The target was acyl carrier protein.

Target sequence: MRQTESIDETVDEIVAESLAVTKRSFDDDSNLEAEPLAIESIDVLDIAQALDAELDVHASANDLESLDTVGDLKDFVDAKYDGK

Starting binder sequence: SKKEEIIEKMIRVLELLEKQGKYIISLVKKAMKDPGDEHVLDKIEFQTGLYIGFAEIYKELVKELLQ

The two are predicted to dock like this:
């Protein structure tokens, strides 16, 4: 079982790459839909693809679109990863 | 301009489709070697759904460009 900190860091990397932002520009409280993240449908699918490829976590577009913050995303991923 | 923004998004989606297509090819090759690997088959189904989603976004971008 991978450590939660390693999973959370991987999520940070996925968010930074998919949204083309630096990791220093956001934290767990950052709203996914607000600047600088400003998530769009392209980004949702990109993140979903990366979560499957890197963590074997299947997150639908609907799942991801229901989330408010980066912390919510990490909680979702952690729950899915632990339940594998 | 608005058209330039649309074109930039079209390019990004095409780049994502290319990257994802290569990943799906690798999964299909794994399934060819082990057709009973349900984990790989699950990933193929999931990734195919995402691929279709990207293609649908691209189609909408084309429609918007042609307006």

All structures and binding effects here were model predictions, and experiments might show otherwise.

Step 1 set A55->V against the starting binder, and the predicted advantage in binding went to the variant. Position 55, on the binder's second helix, had no lasting contact with the target as either alanine or valine, so the contacts did not explain the gain. The larger side chain may have improved packing within the binder. This variant became the template, the best design so far and the base for further mutations.

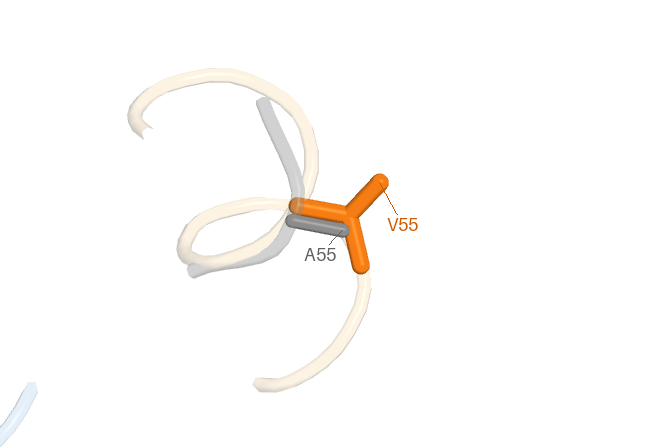
The binder's A55->V mutation, with the old side chain in gray and the new in orange; target residues, blue in close-ups, were too distant to be drawn. Dashes in these pictures mark polar contacts in a single prediction; the discussion ignores those that don't recur across predictions.

In step 2, the L50->I variant was expected to bind about as well as the template. Leucine on helix 2 rested against target A48 and Q49, and isoleucine kept those contacts while also reaching target L45. The site apparently accepted either shape of aliphatic side chain, with no evident reward for the added contact. The template kept L50.

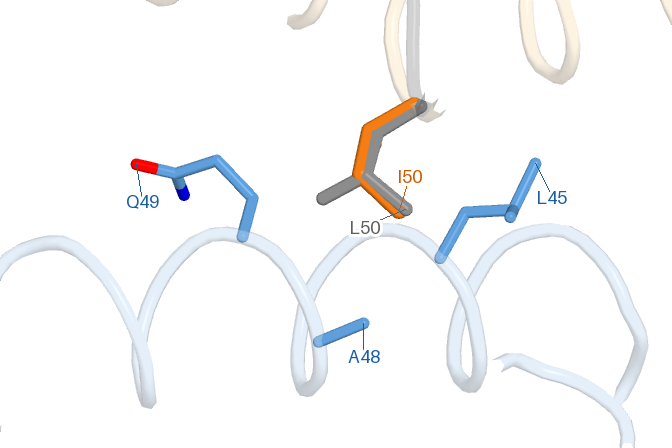
Binder L50->I beside target L45, A48 and Q49.

In step 3, the F54->I/I57->W variant's modelled grip on the target was far looser than before. On helix 2, F54 had covered target L45 and D46, whereas I54 reached only L45. W57 met target S41, I42 and L45, as isoleucine had. Elsewhere, binder K9 lost its salt bridge to target E40 and its contact with I42, although binder L16 gained target I42 and L45. The bulky tryptophan may have shifted this end of the interface, but neither mutation was tested alone. Both were dropped.

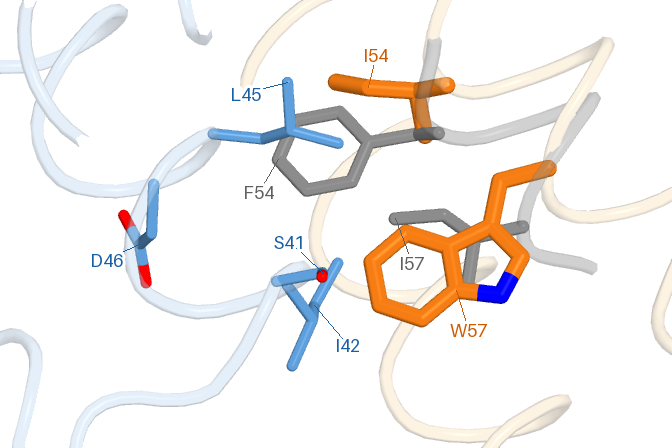
Binder F54->I/I57->W with target S41, I42, L45 and D46.

Step 4 compared I25->E/M32->K with the template, and predicted binding favored the variant. Neither helix 1 position engaged the target consistently, before or after, leaving no direct contact to account for the result. Trading hydrophobic side chains for charged ones could have suited the binder's surface or stabilized its helix. The pair was carried forward alongside V55.

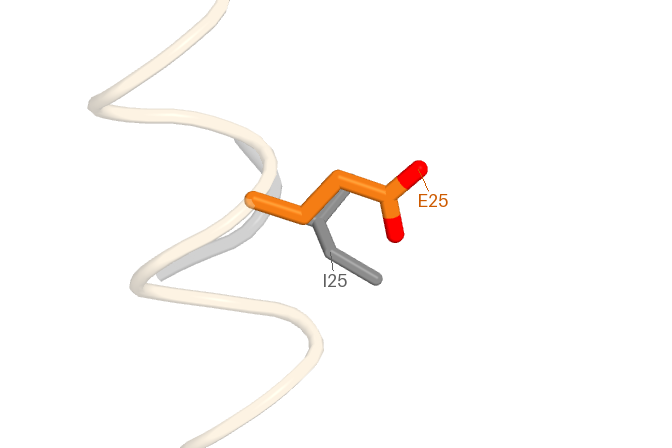
Binder I25->E, with no target residue near enough to draw.

In step 5, the K43->A variant was predicted to bind far less tightly than the template. From helix 2, K43 had formed salt bridges with target D52 and D56, while lying against D52 and hydrogen bonding to its backbone. Alanine only grazed target H58. Binder H39 also lost contact with target D56, and binder Q47 lost its hydrogen bond to the backbone of target Q49. A long, positively charged side chain seemed to anchor the region on this acidic patch. K43 stayed.

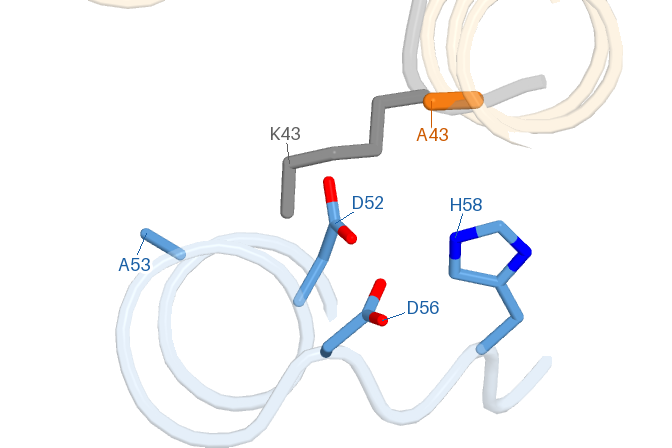
Binder K43->A with target D52, A53, D56 and H58.

Step 6 introduced Y23->Q/G53->I, and the computed hold on the target was much weaker than before. Y23 on helix 1 had leaned on target A53, whereas glutamine only brushed Q49 and A53. On helix 2, isoleucine settled against target L45, which glycine had scarcely reached. Binder K19 and Q20 gained interactions with target Q49, but binder K43 lost its packing against target D52 and binder Q47 its bond to the Q49 backbone. Either removal of the ring or added bulk at binder position 53 could have been responsible. The template was unchanged.

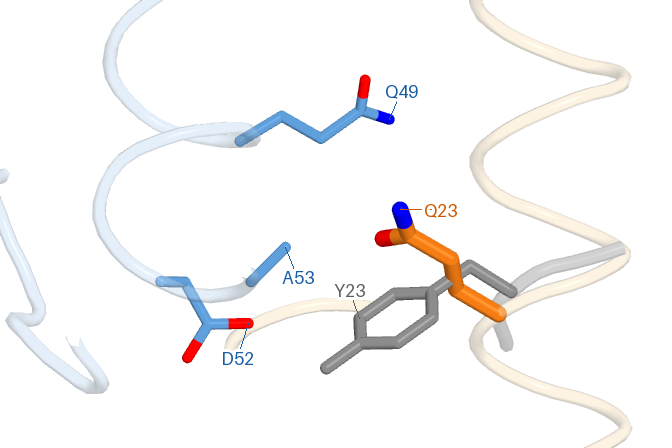
Binder Y23->Q near target Q49, D52 and A53.

Step 7 weighed L50->E against the template, and the template held a large advantage in predicted binding. Leucine's packing against target A48 and Q49 gave way to glancing contacts with target L45, A48, Q49 and A59, and binder K43 no longer lay against target D52. Since isoleucine had been tolerated, the likely problem was a carboxylate in a largely nonpolar site on an already acidic protein. The mutation was discarded.

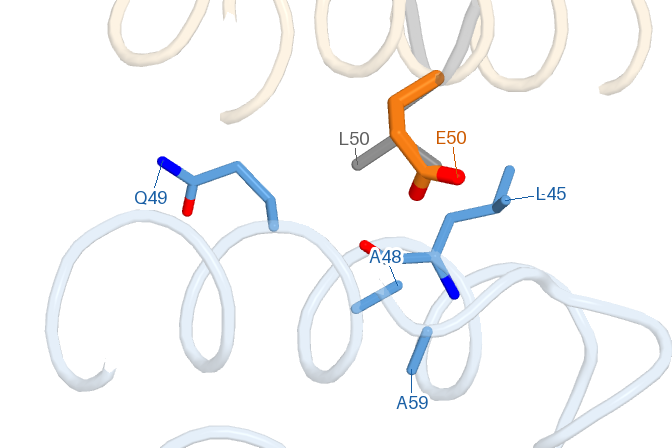
Binder L50->E among target L45, A48, Q49 and A59.

In step 8, the Y23->V variant was expected to bind much more weakly than the template. Valine lost the tyrosine's contact with target A53 and only skimmed Q49. As in step 6, binder K43 lost its packing against target D52, and binder Q47 its bond to the target Q49 backbone. This single mutation suggested that the ring's size and reach mattered, since a short hydrophobic side chain could not stand in for it. Y23 was retained.

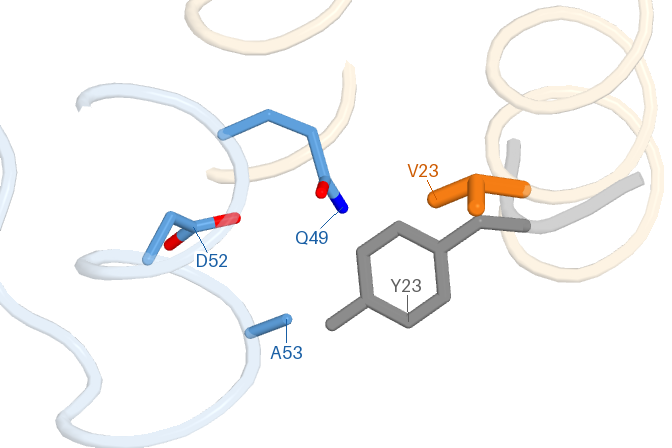
Binder Y23->V with target Q49, D52 and A53.

In step 9, the H39->K/V40->I/F54->L/Y58->F variant's predicted grip was about as tight as before. All the mutations lay on helix 2. Lysine preserved the histidine's contact with target D56 and added a salt bridge to it, while leucine met target L45 as phenylalanine had. Binder positions 40 and 58 made no persistent target contact in either form. The new charge pair brought no net benefit, though opposing effects could have cancelled. None of these mutations was kept.

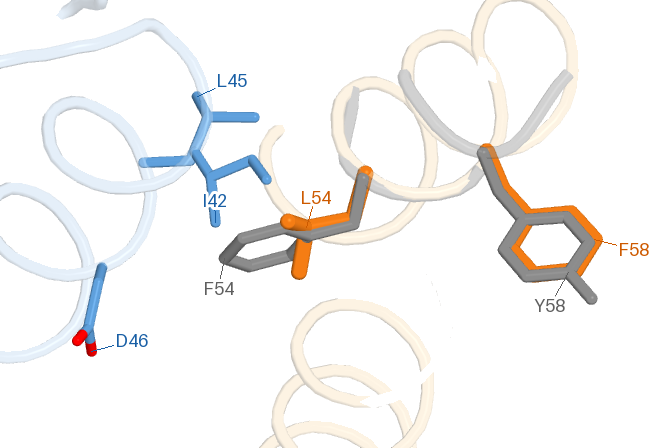
Binder F54->L/Y58->F with target I42, L45 and D46.

Step 10 matched F46->Y against the template, and computed binding favored the template by a wide margin. F46 on helix 2 had nestled among target A48, D52, H58 and A59. Tyrosine kept D52 and H58 and hydrogen bonded to the A59 backbone, but gave up packing against the alanines. Accommodating the hydroxyl probably displaced the ring from a snug site, at a cost the hydrogen bond did not repay. F46 remained.

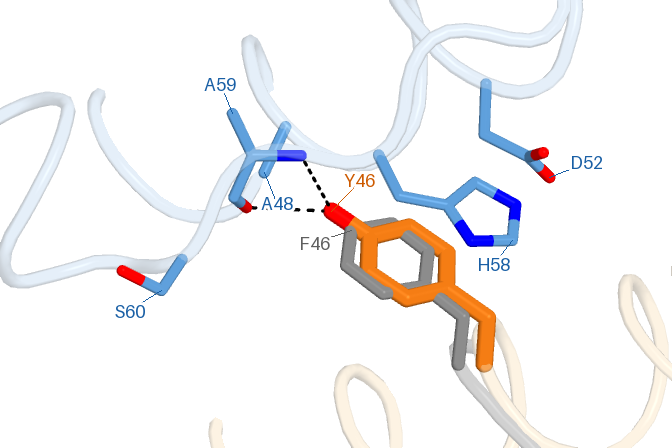
Binder F46->Y among target A48, D52, H58, A59 and S60.

In step 11, the R12->H/V13->I variant was predicted to bind about as tightly as the template. R12 on helix 1 had formed salt bridges with target D43 and D46, hydrogen bonded to the S18 backbone and rested on I42. Histidine kept only a faint contact with target I42, which binder position 13 met as either valine or isoleucine. The contacts did not explain the tie. Perhaps the arginine's interactions were worth little in water, or the larger isoleucine compensated. The template stood.

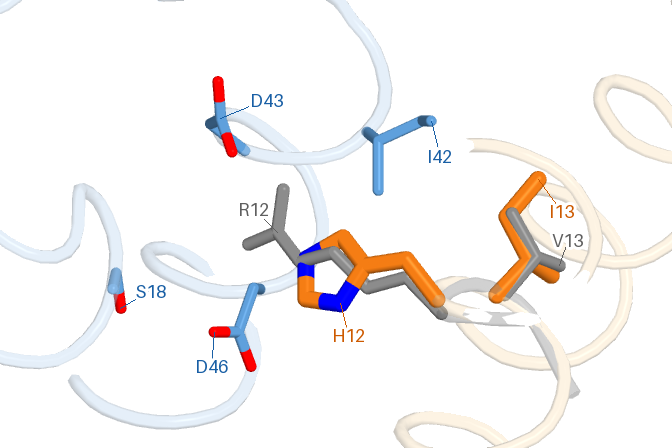
Binder R12->H/V13->I with target S18, I42, D43 and D46.

With F46->Q/F54->L in step 12, the modelled hold was looser than before. Glutamine touched and hydrogen bonded to target H58 but lost the ring's contacts with A48, D52 and A59. Binder L54 still met target L45. Binder K19 and Y23 picked up hydrogen bonds, while H39, K43 and Q47 each lost some contact with the target. Because F54->L had been part of a tie in step 9, removal of the ring at position 46 was the likelier cause. The pair was not adopted.

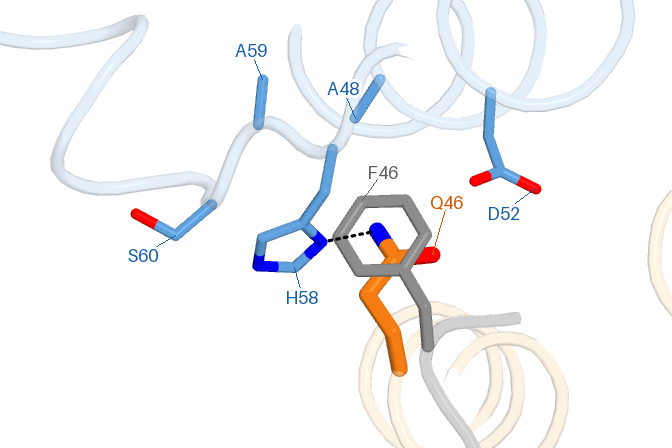
Binder F46->Q with target A48, D52, H58, A59 and S60.

Step 13 put K43->M against the template, and the predicted advantage lay heavily with the template. Methionine found no stable target contact, abandoning the lysine's interactions with target D52 and D56. Binder H39 gained a hydrogen bond to target D56, but binder Q47 lost its bond to the target Q49 backbone. Methionine offered similar length without the charge and, like alanine, fared poorly, which pointed to the ammonium group as the key feature. K43 was kept.

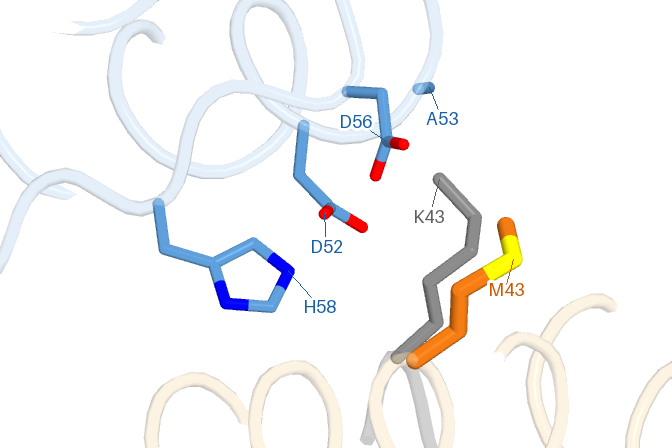
Binder K43->M near target D52, A53, D56 and H58.

In step 14, the L16->M variant was expected to bind far less tightly than the template. Either side chain on helix 1 lay against target D46, so the local contact did not explain the drop. Farther away, packing was lost between binder Y23 and target A53, binder H39 and target D56, and binder K43 and target D52. The branched leucine may have seated the helices better than flexible methionine did. The template kept L16.

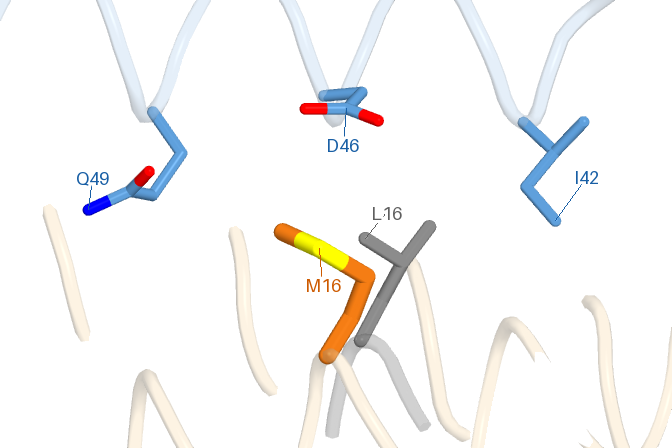
Binder L16->M beside target I42, D46 and Q49.

In step 15, the F54->M variant's computed grip was not appreciably tighter or looser than before. Methionine maintained the ring's contact with target L45 and extended to target I42. Together with the leucine in step 9, this suggested that a nonaromatic hydrophobic side chain could serve at binder position 54. F54 stayed in the template.

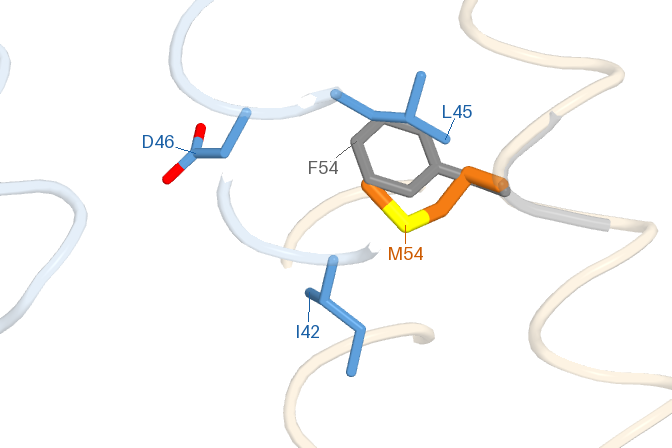
Binder F54->M with target I42, L45 and D46.

Step 16 compared E5->V/Q20->T/K30->E/I57->E with the template, and the variant came out ahead in predicted binding. On helix 2, E57 retained the isoleucine's contacts with target S41 and I42, gave up L45 and added a hydrogen bond to S41. On helix 1, T20 only grazed target Q49, where glutamine had rested, and positions 5 and 30 had no sustained target contact before or after. Binder Q47 gained packing and a further hydrogen bond with target Q49. Pairing a carboxylate with serine may have helped, as may leaving room for Q47, but no mutation was isolated. All were carried forward.

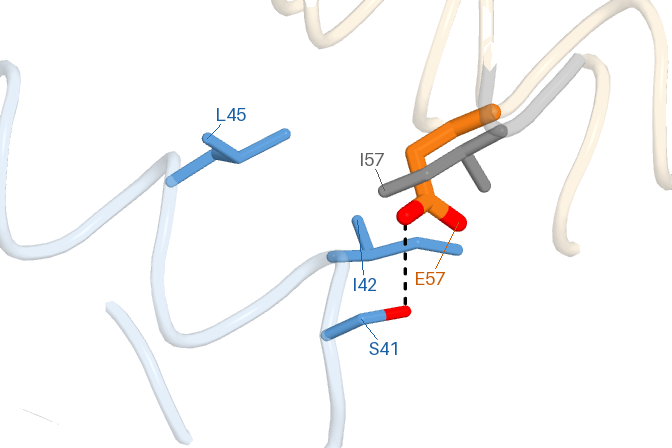
Binder I57->E with target S41, I42 and L45.

In step 17, the K9->M/K19->L variant was predicted to bind less tightly than the new template. On helix 1, K9 had formed a salt bridge with target E40 and lain against I42, whereas methionine merely brushed I42. Binder position 19 hardly reached target Q49 as either residue. Binder F54 gained target D46, while binder F46 lost target A48. The missing salt bridge was a plausible cause, though both mutations removed positive charge near an acidic target. Neither was kept.

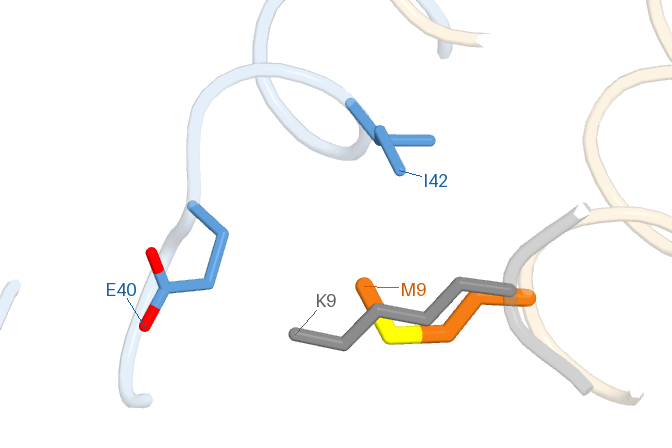
Binder K9->M beside target E40 and I42.

The best design was the template from step 16, carrying E5->V/Q20->T/I25->E/K30->E/M32->K/A55->V/I57->E. It was predicted to bind far better than the starting binder, and its interface was modelled with confidence.

Final binder sequence: SKKEVIIEKMIRVLELLEKTGKYIESLVKEAKKDPGDEHVLDKIEFQTGLYIGFVEEYKELVKELLQ

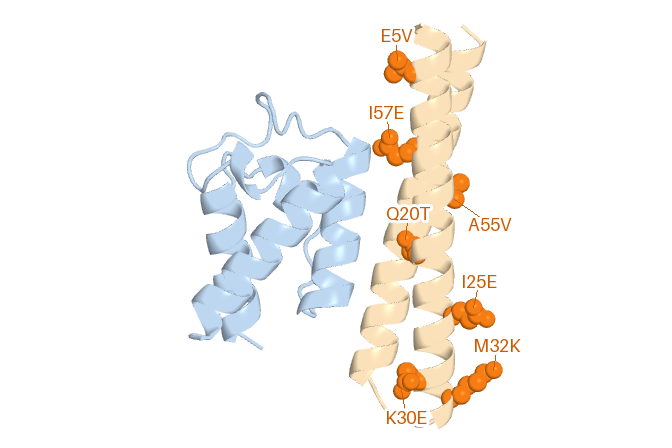
The whole final complex, with the target in pale blue, the binder in pale orange and side chains that differ from the start as orange spheres.

Overall, the predictions favored a binder that laid close-fitting hydrophobic side chains along the target helix from S41 to A53 and placed lysines at the acidic ends of that surface. Single mutations made the strongest case for a positive charge at binder position 43, facing target D52 and D56, and for phenylalanine at 46, among target A48, D52, H58 and A59. They also supported leucine or isoleucine at binder position 50 over target A48 and Q49, tyrosine at 23 against target A53, and leucine at 16 beside target D46.

Support for binder K9 near target E40, and binder E57 near target S41, came only from combined mutations. Binder Q47 hydrogen bonded to target Q49 and D52 but was never varied. Binder position 54 accepted methionine, positions 12, 13 and 39 tolerated changes made in combination, and some gains arose away from the interface altogether. The predictions argued against neutralizing K43, putting a negative charge at 50, adding polar groups at 46, shrinking Y23 or swapping L16 for methionine, and less certainly against tryptophan at 57. A new hydrogen bond did not make up for disturbing the central packing.